Target, a FadR/GntR family transcriptional regulator from an unclassified Caballeronia: MQLRYIIEPSAAALAARTSGPRAATQFRDMQARFKDALLRNDLIDAASCDLTFHQAIATYSGNDILAEISHSFEDRIGKSQRFPLANTPRLIEAFEEHEHIVAAIVGGNASAALSAMQHHLRSAAERAGVAFTIP

Starting design, a 66-residue minibinder: MEYSPEQLAQALHKASQNPLFARIQKEVFPKYRPAILGGGSFEYRERAVIKFLNELVRRVEEAERQ

This is the structural model for those sequences.
């Protein structure tokens, strides 16, 4: 939603600058679990993997204030996003979007991480049926 | 306040590259923290975050001009 779109792309860019290759194992493990959940059609586990991914980006940003803000809104954001992930073909789109973000973060490319997260959030809003105004 | 949400996202990213970002963030955040982390409505708390981010970006931009 609006707040996520303002904060999360910058958090991803900071994660690329701050953590970069050091985050590789953690993000690759998270993505492996997400892929496995999707192959098993375990939508509850897939939603949990999605939440864990976004929480990890805030953590790896190294910015405690942005992370604190993100975590304080977690209950509403997490609950509102779970049901729209019920469609397995559209969940594969989310997995692929996460892959682009991870590649940018691990590669230390802050600009690419920002852009990949913006794309992901616009696509997630579209999948959830929420109008997302583009300037 | 002049920034749209999209403009604020880009301005925040640019500001975060400034070496003074973290210091200015720590100077500004306490003013907004009670509203952001308090028990107010989602809309009230969201507006407080947006006000915080706008002031943060403005302060970093001012520091860049010196």

The site is mostly helical and largely hydrophobic. Binder helix 1 lies against target I6, S10 and L114, helix 2 against N63, I65, E68 and I69, and helix 3 against L3, I69, S72 and F73. All structures and binding effects described here come from computation, not measurement. Each variant is made from the baseline, the best design so far, and compared with it.

## Variant 1

What do Q10→E and H13→F do in binder helix 1?

Result: Predicted affinity rises, and both substitutions enter the baseline. F13 keeps the backbone hydrogen bond to target S10 and extends its packing from target L114 to A13, L14 and A110. This nonpolar patch probably suits phenylalanine better than histidine, but E10 also gains contact with target L114 and may share the credit.

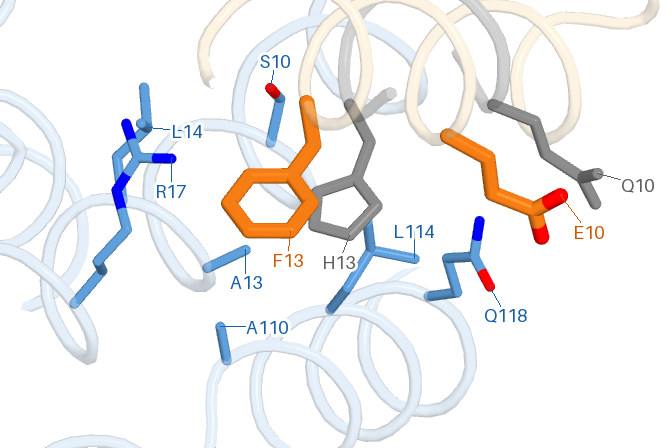
H13→F and Q10→E near target S10, A13, L14, A110 and L114, with old side chains gray, new ones orange and target residues blue. Dashes in these pictures mark polar contacts in a single prediction; the discussion ignores those that don't recur across predictions.

## Variant 2

How does the binder fare with S4→Q in a loop and I50→S in helix 3?

Result: It ranks about the same, so the baseline stays. Position 4 loses a glancing contact with target I134, S50 gives up isoleucine's packing against target I6, and binder E46 loses a hydrogen bond to the target Q2 backbone. These contacts appear dispensable.

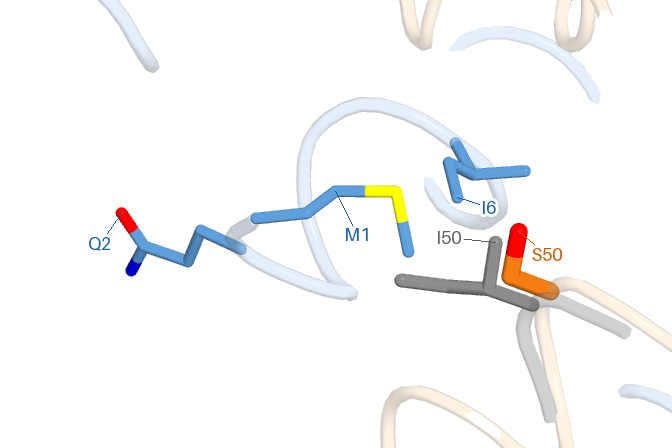
I50→S near target M1, Q2 and I6.

## Variant 3

What follows from F29→Y in helix 2 and E43→D in helix 3?

Result: The variant ranks higher and becomes the baseline. Y29 still rests against target I65 and I69 and adds a hydrogen bond to target E68. Position 43 makes no lasting contact either way, so the added hydroxyl is the likelier cause, though it is not tested alone.

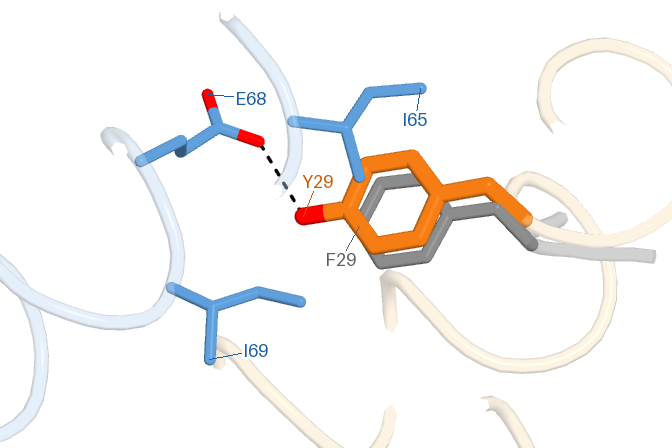
F29→Y beside target I65, E68 and I69.

## Variant 4

How do F42→L and R45→D, both in helix 3, compare?

Result: Predicted affinity falls. D45 forms a salt bridge with target R76 but gives up arginine's hydrogen bonds to target S72 and its packing against F73. L42 keeps target F73 and trades M1 for R76. The new charge pair apparently cannot make up for the losses.

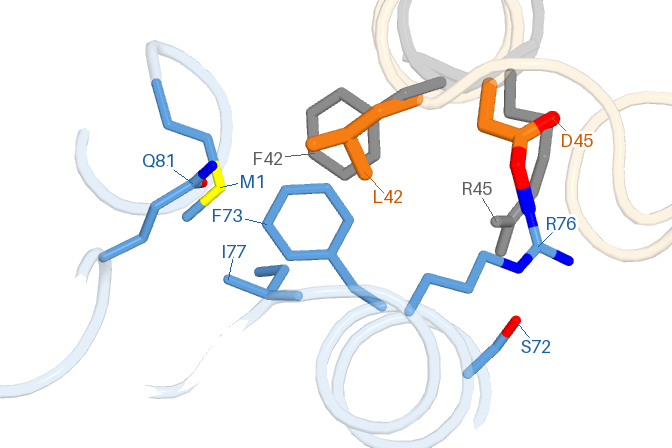
F42→L and R45→D near target M1, S72, F73 and R76.

## Variant 5

What happens with Q25→M in helix 2 and R58→A in helix 3?

Result: This pair ranks lower. M25 touches target I65 and L66 but lacks the amide that hydrogen-bonds to target N63, a plausible cost. Helix 1 also loses contacts with target P9, L14 and L66, while position 58 stays off the interface.

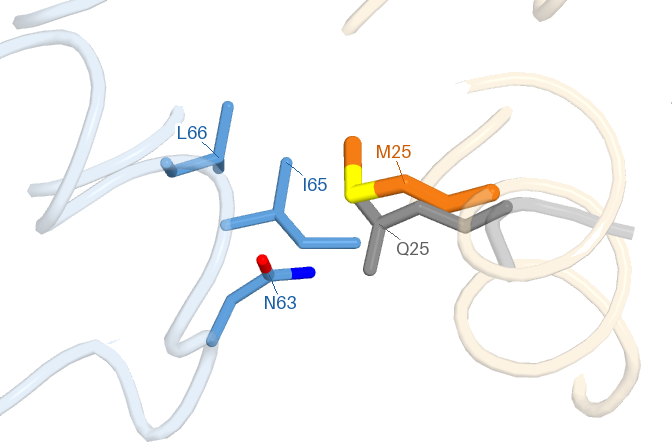
Q25→M beside target N63, I65 and L66.

## Variant 6

What is the effect of L20→A in helix 2 and V49→A in helix 3?

Result: Predicted affinity rises, and both alanines are carried forward. V49 touches target L3, I69 and F73, whereas A49 reaches only L3. Position 20 has no stable target contact before or after. The contacts do not explain the gain.

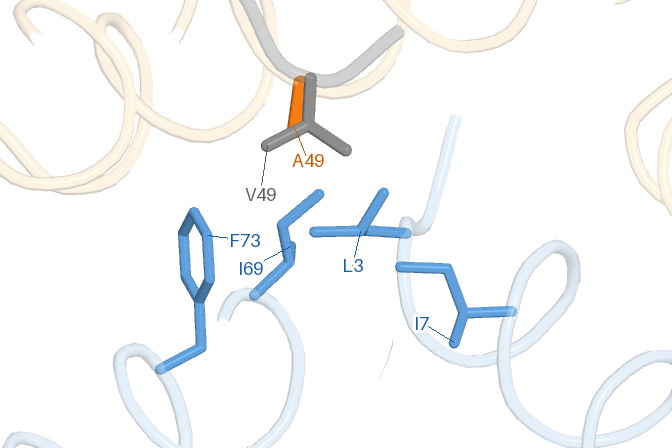
V49→A among target L3, I7, I69 and F73.

## Variant 7

Where do A9→G in helix 1 and N18→S in a loop leave the design?

Result: Predicted affinity is essentially unchanged, and neither is kept. G9 only grazes the target, where alanine sits against target I6 and P9. A new hydrogen bond from binder E10 to target Q118 may compensate. Position 18 remains out of contact.

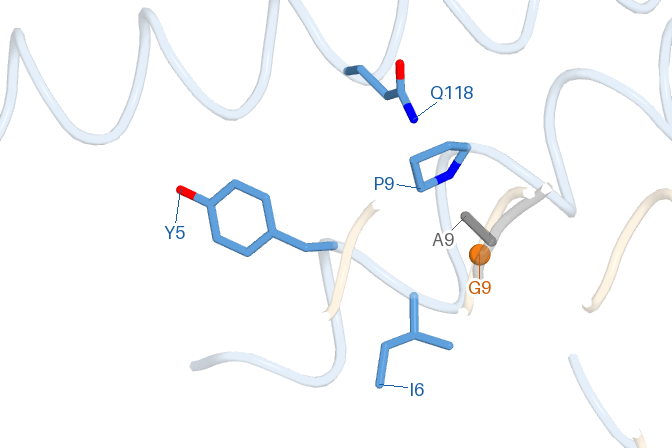
A9→G near target Y5, I6, P9 and Q118.

## Variant 8

What do E46→D and F52→Y do in helix 3?

Result: The design ranks lower. D46 keeps the hydrogen bond to the target L3 backbone but loses packing against target L3 and F73, suggesting that glutamate's length matters. Y52 retains target I65 and I69, though a hydroxyl beside these nonpolar residues could also carry a cost.

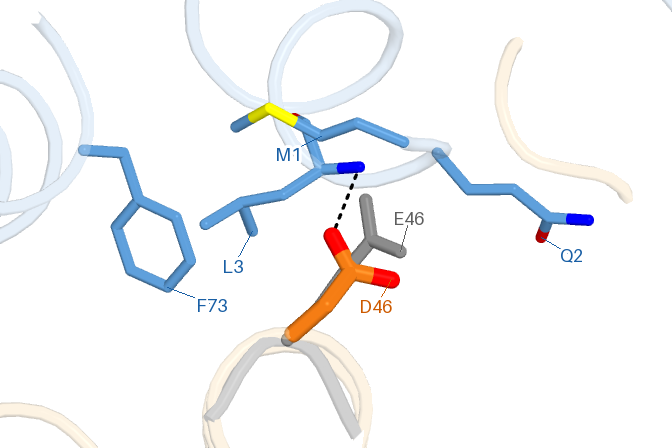
E46→D near target Q2, L3 and F73.

## Variant 9

What about M1→I at the binder's N-terminus with E46→R in helix 3?

Result: Predicted affinity falls. R46 touches target F73 but loses both the packing and the hydrogen bond at target L3, probably because arginine cannot replace glutamate as an acceptor. Binder position 1 makes no steady contact in either form.

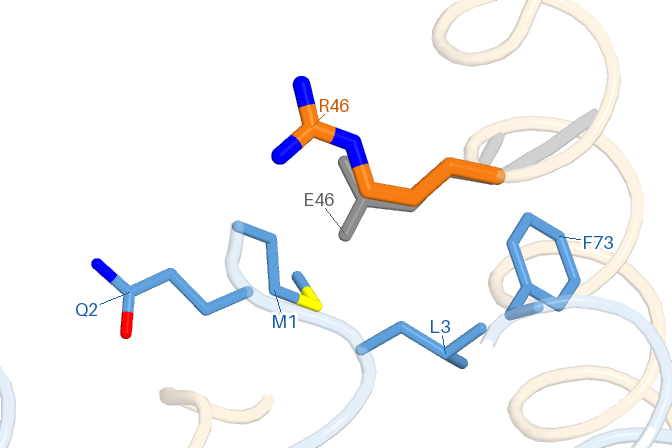
E46→R near target Q2, L3 and F73.

## Variant 10

How does the binder respond to P5→F and E6→A in helix 1?

Result: Its rank hardly moves, and the baseline stands. F5 trades target Y5 and P135 for Q2 and I6. A6 loses glutamate's packing and its salt bridge to target R122, but makes a backbone hydrogen bond to target Q118. Gains and losses may cancel.

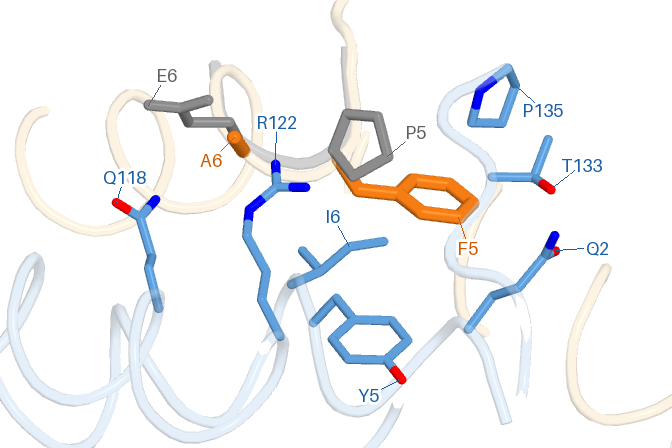
P5→F and E6→A near target Y5, I6, Q118, R122 and P135.

## Variant 11

What comes of E6→D in helix 1 and A49→T in helix 3?

Result: Together they rank lower. D6 keeps the salt bridge to target R122 but no longer lies against Y5 and Q118. T49 adds target I69, while binder L53 loses target I6. As in variant 6, the design with alanine at 49 outranks one with a branched residue, hinting at limited room.

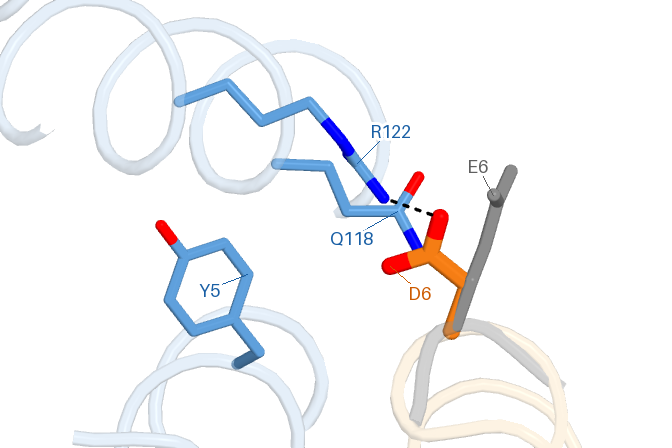
E6→D beside target Y5, Q118 and R122.

## Variant 12

How do A9→L in helix 1 and F42→W in helix 3 fare?

Result: Predicted affinity falls. L9 leaves target I6 and reaches Y5, L114 and Q118, possibly crowding binder E6 and E10, which each lose a contact. W42 trades target I77 for R76. Binder D43 and E46 both gain salt bridges to target R76 without rescuing the design.

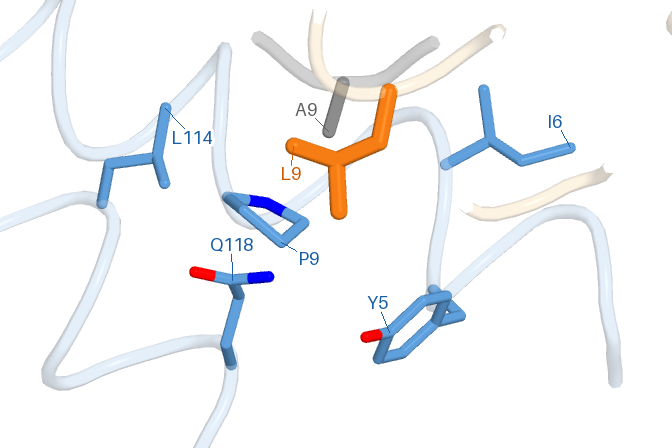
A9→L among target Y5, I6, P9, L114 and Q118.

## Variant 13

What happens with I36→M and L37→I in helix 2?

Result: The variant ranks lower. M36 still meets target I69, but I37 loses leucine's contact with target E68. Binder L12 also leaves target L66, and binder R45 loses its hydrogen bond to target S72. Side-chain shape seems to matter even when hydrophobicity is preserved.

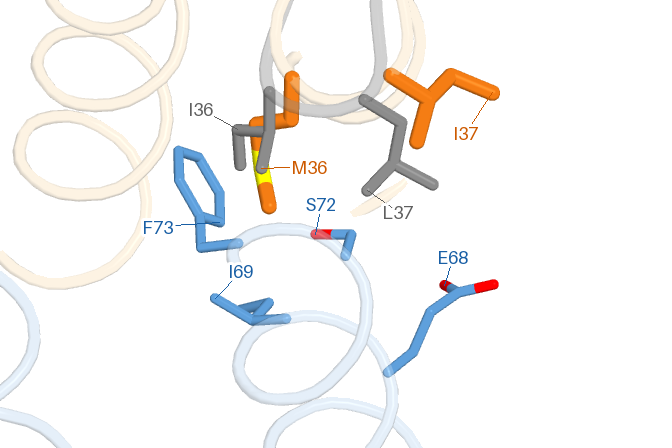
I36→M and L37→I near target E68, I69 and S72.

## Variant 14

What is the effect of F13→L in helix 1 and R45→L in helix 3?

Result: Predicted affinity falls. L13 keeps target A13 and L114 but loses S10, L14 and A110. L45 lies against target S72, F73 and R76, but its side chain cannot hydrogen-bond. New hydrogen bonds from binder A9, S16 and I36 apparently do not offset these losses.

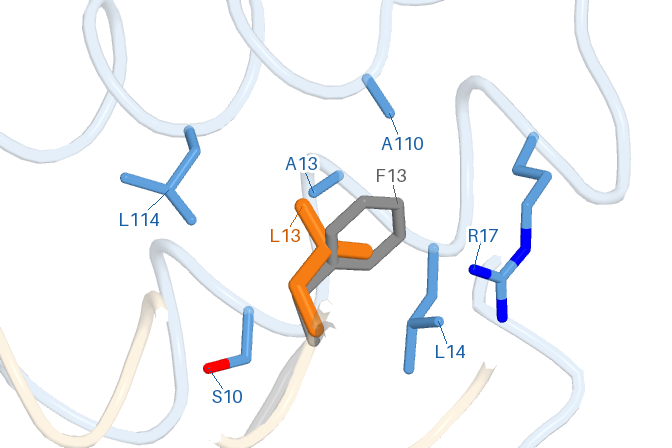
F13→L among target S10, A13, L14, A110 and L114.

## Variant 15

Where do Y29→R in helix 2 and E46→M in helix 3 leave the binder?

Result: It ranks far lower. R29 forms salt bridges with target D64 and E68 but loses I69, while M46 keeps target F73 and loses L3. The binder's hydrogen bonds to target N63 and S72 also disappear, suggesting a disturbance across both helices.

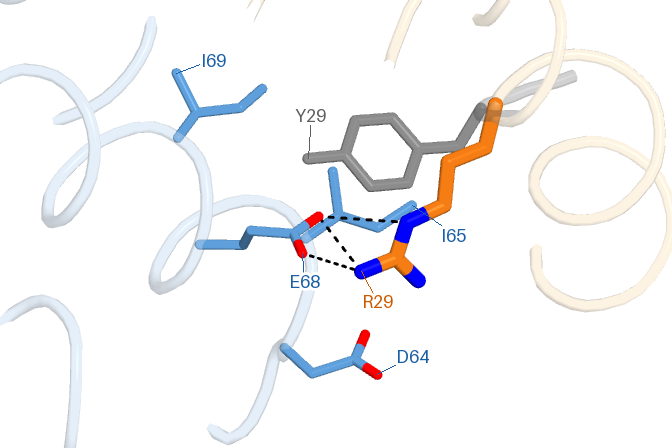
Y29→R beside target D64, I65, E68 and I69.

## Variant 16

What follows from Q25→L in helix 2 and R45→E in helix 3?

Result: Predicted affinity falls sharply. Packing against target I65 and F73 survives, and E45 turns a like-charge encounter with target R76 into a salt bridge. However, the hydrogen bonds to target N63 and S72 are lost. In line with variants 4 and 5, these bonds seem worth more than their replacements.

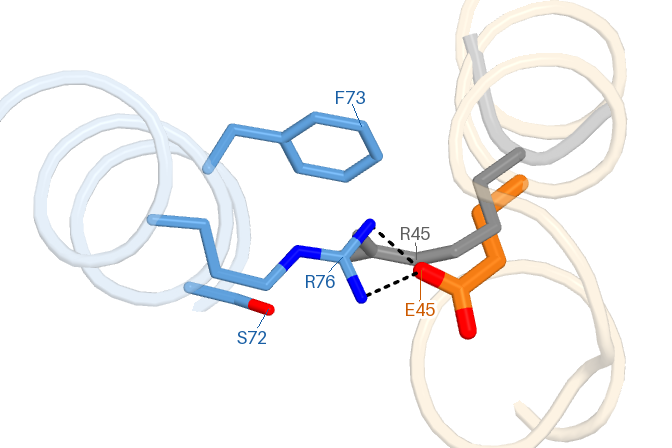
R45→E beside target S72, F73 and R76.

## What the predictions favor

The best design is variant 6, which carries Q10→E, H13→F, L20→A, F29→Y, E43→D and V49→A. It ranks far higher than the start, and its interface is predicted with confidence.

Final sequence: MEYSPEQLAEALFKASQNPAFARIQKEVYPKYRPAILGGGSFDYRERAAIKFLNELVRRVEEAERQ

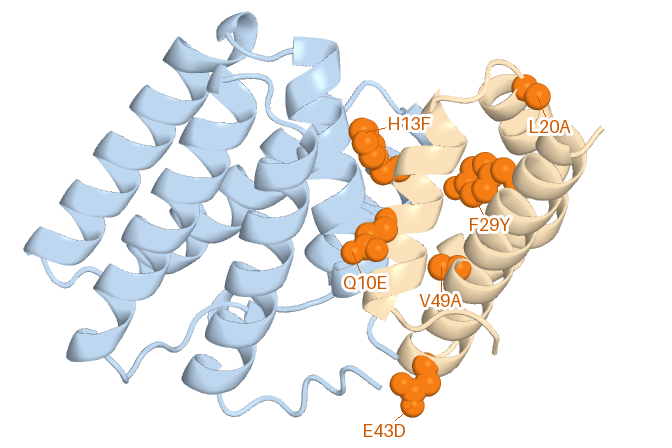
The final complex, with the target pale blue, the binder pale orange and side chains that differ from the start as orange spheres.

Because substitutions come in pairs, preferences at single positions are inferences. The predictions favor aromatic rings on the target's nonpolar patches: binder F13 against target A13, L14, A110 and L114, and binder Y29 against target I65 and I69, with its hydroxyl reaching E68. Binder I36, L37, F42 and F52 supply further hydrophobic packing, while small residues suit positions 9 and 49.

They also favor polar side chains that both pack and hydrogen-bond: binder Q25 bonding to target N63, R45 to target S72, and E46 to the target L3 backbone. Every variant that replaces one of these three ranks lower.

The changes to avoid are bulk at binder position 9, branching at 49, and trading established hydrogen bonds or ring packing for charge pairs. New salt bridges to target D64, E68 or R76 appear only in variants whose predicted affinity falls.